Mutating a minibinder against a bacterial HEAT repeat protein

Our target is a HEAT repeat domain-containing protein from bacteria, possibly a single domain of it: MTSNGFGNLNDWGVVLEKLDLLTQGGALDQWQEQLIRLLRFDQNWRLREAAIESLAFVKNPDLDLAREILLLIKRNDLYYDVRILAADAIEQLILKIIDNRQFDLDILQSFVREIIVEMEALLASPEPPKFHHALQNSVAGIRQAINRG

We start from this 92-residue minibinder: MEEKEKKKRLLEENREYLKRKMKNFEENLKEVFETADNSEEAKEFIRKHLKLFEELIPELFEDDEEYKKIIEEAKELAEEYLKKVDEKEEES

The predicted pose of the binder on its target:
Amino acid sequence: MTSNGFGNLNDWGVVLEKLDLLTQGGALDQWQEQLIRLLRFDQNWRLREAAIESLAFVKNPDLDLAREILLLIKRNDLYYDVRILAADAIEQLILKIIDNRQFDLDILQSFVREIIVEMEALLASPEPPKFHHALQNSVAGIRQAINRG
Amino acid sequence: MEEKEKKKRLLEENREYLKRKMKNFEENLKEVFETADNSEEAKEFIRKHLKLFEELIPELFEDDEEYKKIIEEAKELAEEYLKKVDEKEEES
Repeated sequence: MTSNGFGNLNDWGVVLEKLDLLTQGGALDQWQEQLIRLLRFDQNWRLREAAIESLAFVKNPDLDLAREILLLIKRNDLYYDVRILAADAIEQLILKIIDNRQFDLDILQSFVREIIVEMEALLASPEPPKFHHALQNSVAGIRQAINRG
Repeated sequence: MEEKEKKKRLLEENREYLKRKMKNFEENLKEVFETADNSEEAKEFIRKHLKLFEELIPELFEDDEEYKKIIEEAKELAEEYLKKVDEKEEES
């Protein structure tokens, strides 16, 4: 029995079952690098979407996880429903990062500024209304959260 | 759970996932047709997303006849929207 990850990602039924168990057990904080592995796995859309959906259950997200979600938002070779899901997810991750207060304020403000700049660049291009709206809401929520402090 | 029943459950879950993706594909084509300012960008979007639909999923649905039917529906829908984009441009 491997304890070091999700194993062979081509065995996607087993991967989904393990992800569900980790989510139910509240154990995802220790698995963020493995979640990134799922996010990067282009051969299976279902695994990537399941990984994005699981992010709501990560209690102490790190900056690398949020940066990986930004990369998905920027990918124009993904369906917009996935990119919208990612736009909603990054807001939630950043809100948790801010609320957890694990990072120096200067570091956090610089990181958040970088995220907002990248998302606003997408707002400046022609995008479908549903995706544009998701980006606007996410940016607004992030701005609100960082300014509270 | 018996392996045969587990395989049947996984196959049904894959079919439900595929139906959701087809619905999302259709919604995206409608939205692009209704909102795009540039007909060539709209056609590129349609072609790109049909190609993604055809290429990224097949190994998940190996030997599934319902998958083949849904792919043919997606192709027909993409062709219909490509024609609509051309017709809209000719009318303007």

Every structure and binding outcome here is predicted by computation, and none is measured.

The first candidate puts isoleucine in place of Asn14, on the binder's first helix. The starting design has no reliable placement on the target, so its residues have no identifiable partners. The mutation is computed to be unfavorable. The binder remains unplaced, leaving no contacts to explain why.

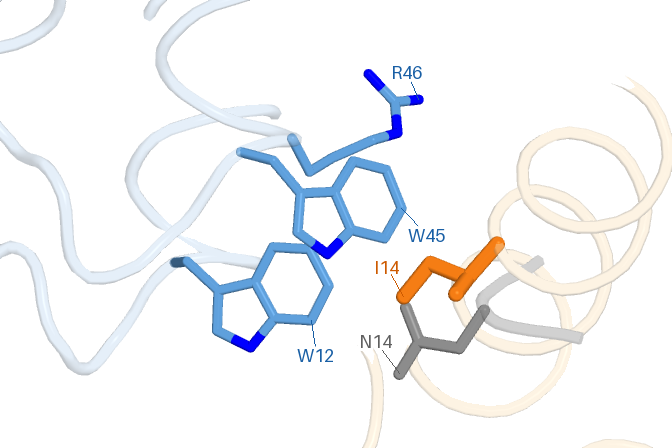
Isoleucine (orange) in place of Asn14 (gray), with the target's Trp12, Trp45 and Arg46 in blue. The close-ups each come from a single predicted structure, whose polar contacts are dashed; the text follows the consensus of the predictions, so the two can differ.

Back on the starting design, we try tryptophan in place of Phe25 and asparagine in place of Glu31 on the first helix, with methionine in place of Phe53 and valine in place of Leu60 on the second. The modelled interface deteriorates. Docking is still uncertain, and we cannot single out a cause.

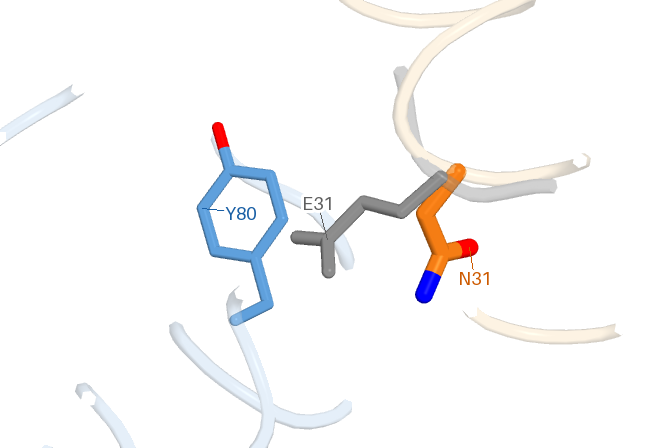
Asparagine in place of Glu31 near target Tyr80, with the old binder overlaid on the new pose.

Next comes phenylalanine in place of Glu27, also without known partners. This is computed to be unfavorable, again with no dependable structure to interpret.

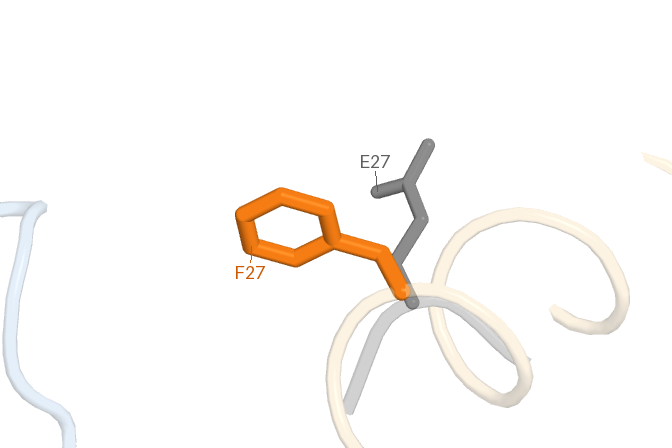
Phenylalanine in place of Glu27, with the old binder overlaid on the new pose and no target residue close enough to draw.

Now take tryptophan in place of Glu31, alone, on the same unplaced design. The modelled interface improves greatly, and this becomes the running best. The binder settles into a defined position, with Trp31 against the target's Pro126, Glu127, Pro128 and Pro129. Prolines pair well with aromatic rings, so the broad indole probably supplies an anchor that glutamate or asparagine cannot.

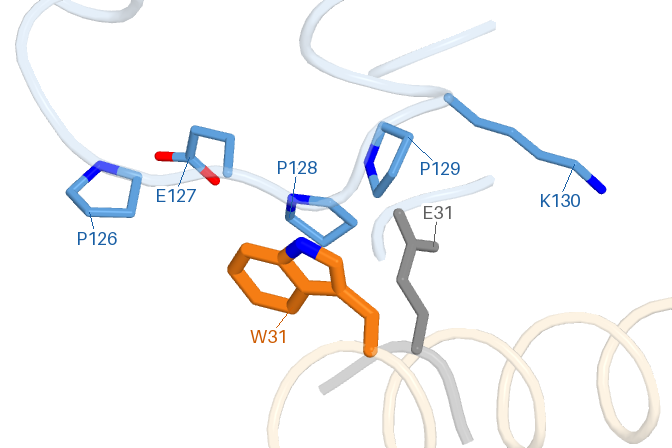
Tryptophan in place of Glu31, beside target residues Pro126 through Lys130.

In this arrangement, the binder's Asn14 rests against the target's Trp12 and Trp45. With tyrosine in place of Asn14, the modelled interface deteriorates sharply. Tyrosine only grazes Trp12, and despite some gains elsewhere, the binder loses Asn24's hydrogen bond to target Lys130 and Asn28's contact with target Pro128. Perhaps the bulkier side chain unsettles the helix.

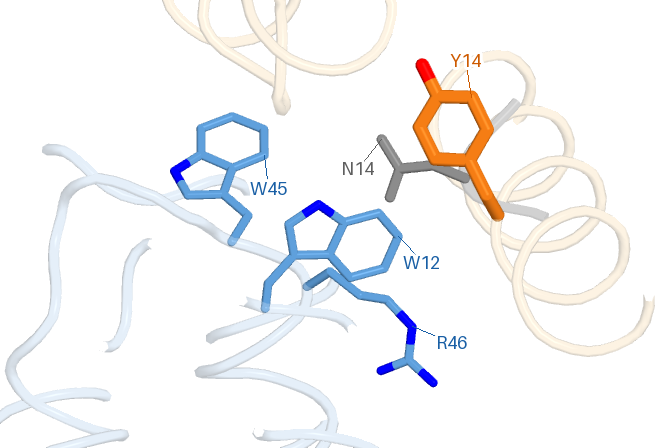
Tyrosine in place of Asn14, with target Trp12, Trp45 and Arg46.

One turn along, Tyr17 lies against the target's Trp45 and Arg46 and hydrogen-bonds to the latter. Arginine in place of Tyr17 is computed to be favorable, and we carry it forward. It touches both residues and adds salt bridges to target Glu49 and Glu53, which likely outweigh the nearby positive charge of Arg46. The binder's Leu11 and Leu60 also gain contacts, with target Trp12 and Arg46 respectively.

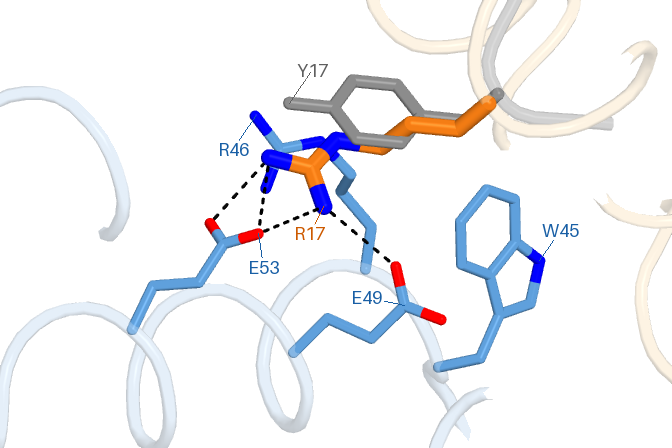
Arginine in place of Tyr17, with target Trp45, Arg46, Glu49 and Glu53.

The next candidate has histidine in place of Asn28, glutamate in place of Lys48, and tyrosine in place of both Leu56 and Phe61. On the target, the old residues meet, in order, Pro128, the backbone of Asn76, Trp45 with Tyr79, and Trp45. The combination is computed to be strongly unfavorable. The binder shifts: Glu48 and Tyr61 have no stable partners, His28 merely brushes target Tyr79, and Tyr56 sits on target Leu78 and Tyr79. Lost packing around Trp45 may matter, but no mutation is isolated.

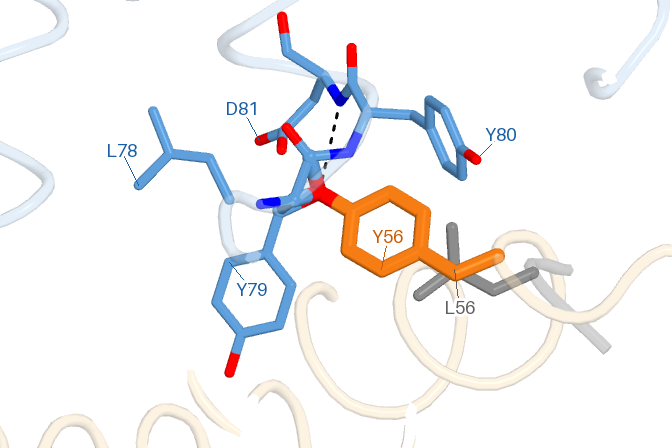
Tyrosine in place of Leu56 near target Leu78 through Asp81, with the old binder overlaid on the new pose.

What about phenylalanine in place of Leu56? This second-helix leucine touches target Trp45 and Tyr79 and makes a backbone hydrogen bond to Trp45. The modelled interface is essentially unchanged, so leucine stays. The ring keeps both neighbours without the hydrogen bond, suggesting that either hydrophobic side chain can serve.

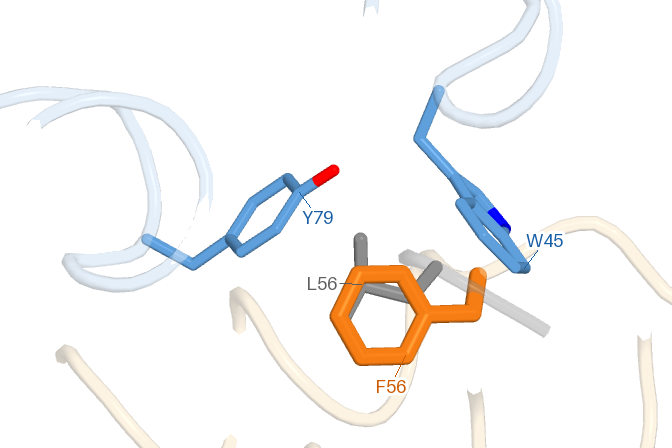
Phenylalanine in place of Leu56, with target Trp45 and Tyr79.

Now we combine methionine in place of Leu11, arginine in place of Glu13, serine in place of Asn24 and isoleucine in place of Phe61. Beforehand, Leu11 touches target Trp12, Glu13 pairs with target Arg46, Asn24 hydrogen-bonds to target Asp81 and Lys130, and Phe61 touches target Trp45. The modelled interface deteriorates markedly. Met11 and Ile61 disengage, Ser24 only skims target Tyr80 and Asp81, and Arg13 pairs with target Asp20. Other contacts with Arg46 disappear too, making the charge reversal a plausible but unproven cause.

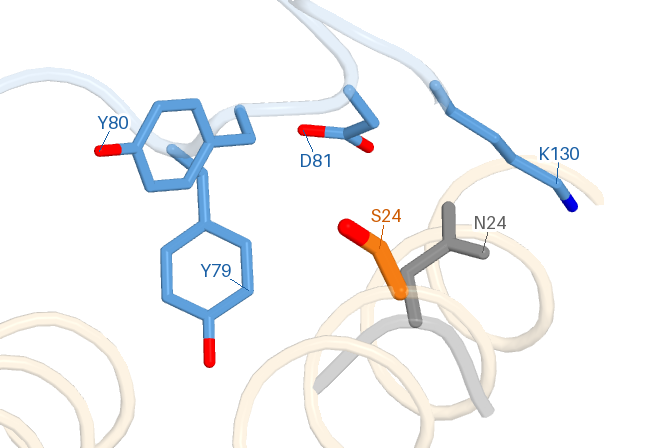
Serine in place of Asn24, with target Tyr79, Tyr80, Asp81 and Lys130.

On the binder's second helix, His49 leans on target Tyr80. Glutamine in place of His49 is computed to be neutral and is not adopted here. It meets the same tyrosine, which apparently does not require a ring as its partner.

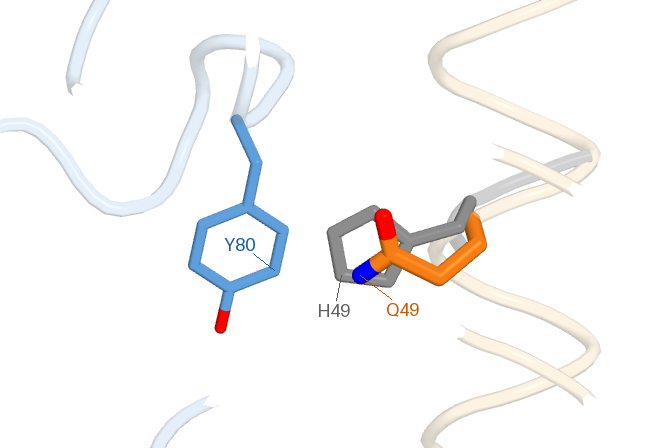
Glutamine in place of His49, beside target Tyr80.

With isoleucine in place of Leu52, which contacts target Asp77, the modelled interface holds level, and the running best stands. Isoleucine also reaches target Leu78 and Tyr79, but those extra contacts bring no evident benefit.

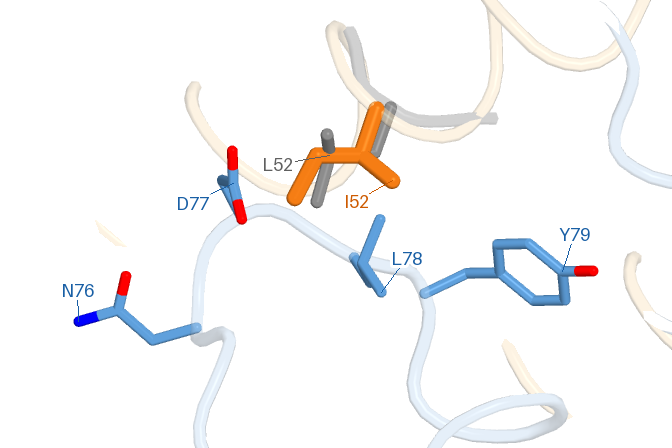
Isoleucine in place of Leu52, with target Asn76 through Tyr79.

The binder's Lys21 lies against target Trp45, Tyr79 and Asp81 and forms a salt bridge with Glu49. Threonine in place of Lys21 makes little computed difference, so lysine stays. Threonine retains only Tyr79 and Asp81, while binder Leu60 gains target Asn44. The bridge seems dispensable, perhaps because Arg17 already pairs with Glu49.

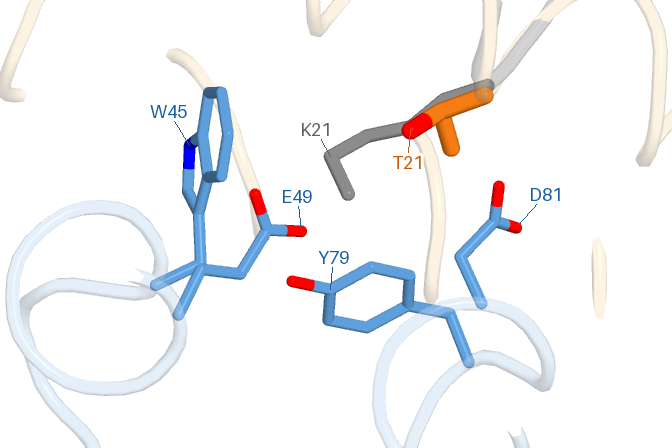
Threonine in place of Lys21, with target Trp45, Glu49, Tyr79 and Asp81.

Alanine in place of Leu11 trims a side chain that touches target Trp12. The modelled interface is about the same, and we keep leucine. Alanine makes no lasting contact, so this bit of packing probably contributes little.

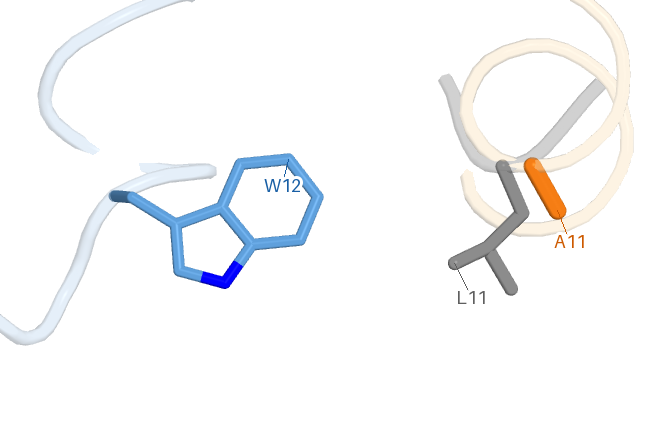
Alanine in place of Leu11, with target Trp12.

Consider isoleucine in place of Trp31, which covers the target's Pro126 through Pro129. This is computed to be highly unfavorable. The binder no longer docks reliably, suggesting that this patch needs a broad, flat surface and that hydrophobicity alone is insufficient.

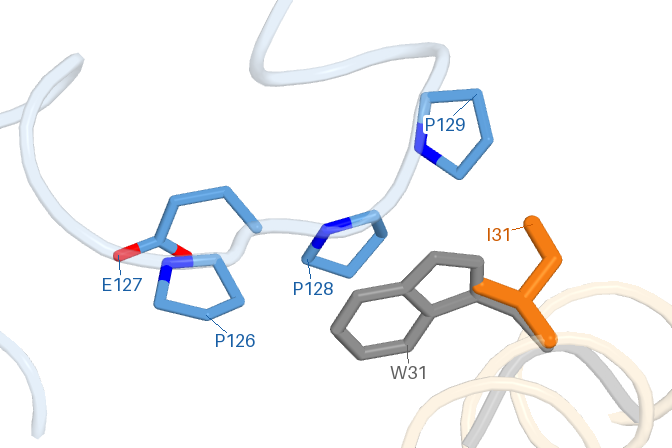
Isoleucine in place of Trp31, overlaid on the earlier design's pose beside target Pro126 through Pro129.

Another candidate has serine in place of Asn24, glutamine in place of both His49 and Glu59, and glutamate in place of Tyr67. Going in, Asn24 bonds to target Asp81 and Lys130, His49 touches target Tyr80, Glu59 grazes target Trp12, and Tyr67, on the third helix, has no stable partner. The modelled interface improves, and all four join the running best. Ser24 keeps the Asp81 bond, Gln49 keeps Tyr80, and Glu67 stays unengaged. Gln59 now nestles against target Gln43, Asn44 and Trp45, hydrogen-bonding to the backbone of the latter two, while binder Phe61 loosens from Trp45. Those new bonds are an attractive explanation, but Gln59 is never tested alone.

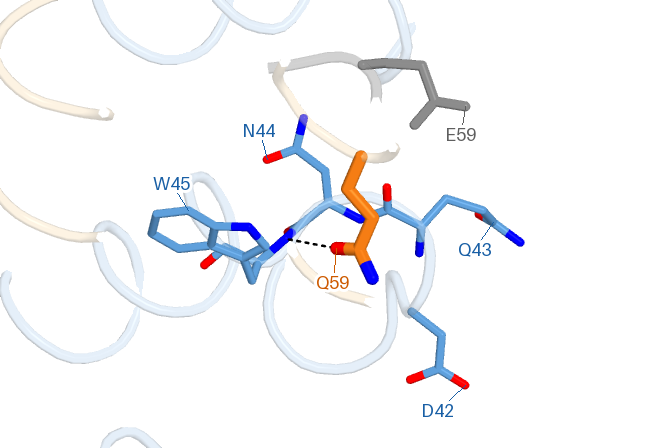
Glutamine in place of Glu59 near target Asp42 through Trp45, with the old binder overlaid on the new pose.

We then try histidine in place of Lys21, whose target partners are still Trp45, Glu49, Tyr79 and Asp81. The computed outcome is neutral, and lysine remains. Histidine preserves the packing, and its hydrogen bonds to Glu49 and Asp81 appear to serve about as well as the salt bridge.

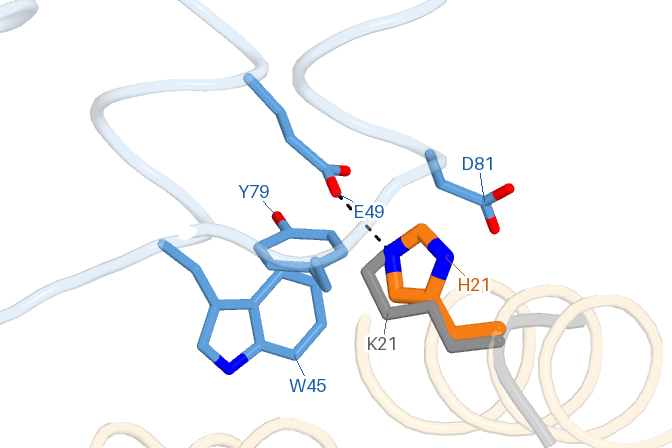
Histidine in place of Lys21, with target Trp45, Glu49, Tyr79 and Asp81.

Now take valine in place of Leu10, aspartate in place of Glu13, tyrosine in place of Arg17 and asparagine in place of Phe61. Leu10 touches target Trp12, Glu13 pairs with target Arg46, Arg17 bridges to target Glu49 and Glu53, and Phe61 brushes target Trp45. Here the modelled interface deteriorates severely. Val10 and Asn61 lose touch, while Asp13 keeps its bridge. Tyr17 hydrogen-bonds to Glu49 but gives up both salt bridges, a likely contributor given our earlier comparison at this position.

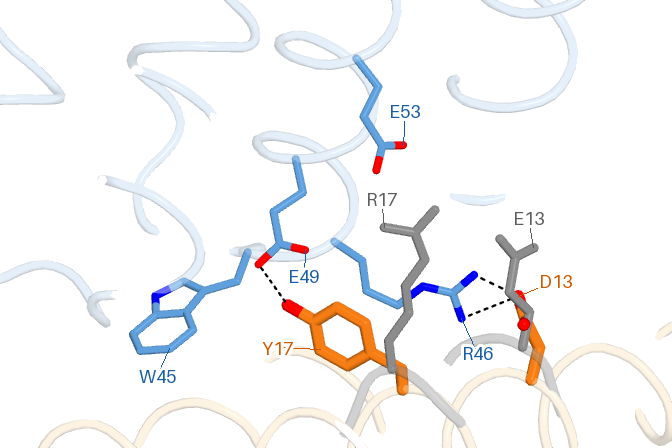
Tyrosine in place of Arg17 and aspartate in place of Glu13, with target Trp45, Arg46, Glu49 and Glu53.

The overall best carries Arg17, Ser24, Trp31, Gln49, Gln59 and Glu67, and its confidently modelled interface is greatly improved over the start. Here is its sequence: MEEKEKKKRLLEENRERLKRKMKSFEENLKWVFETADNSEEAKEFIRKQLKLFEELIPQLFEDDEEEKKIIEEAKELAEEYLKKVDEKEEES

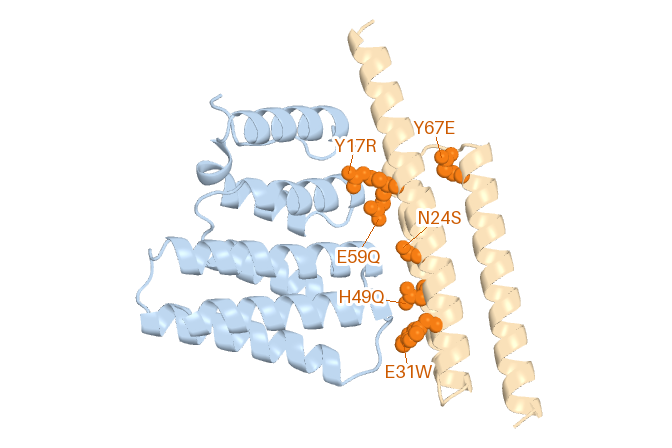
The final complex, with the target pale blue, the binder pale orange and the mutated side chains as orange spheres.

So what does this target want? Most clearly, the predictions favor tryptophan at binder position 31, against the target's proline-rich patch, and arginine at 17, reaching target Glu49 and Glu53. With less direct support, they favor glutamine at 59 for backbone hydrogen bonds, an acidic residue at 13 facing target Arg46, and hydrophobic side chains at 56 and 60 around target Trp45. Binder positions 11, 21, 49 and 52 tolerate the single mutations tried. The predictions argue against trading the aromatic anchor for an aliphatic side chain, putting bulkier residues in place of Asn14, and combining mutations that strip contacts from the target's Trp45 and Arg46.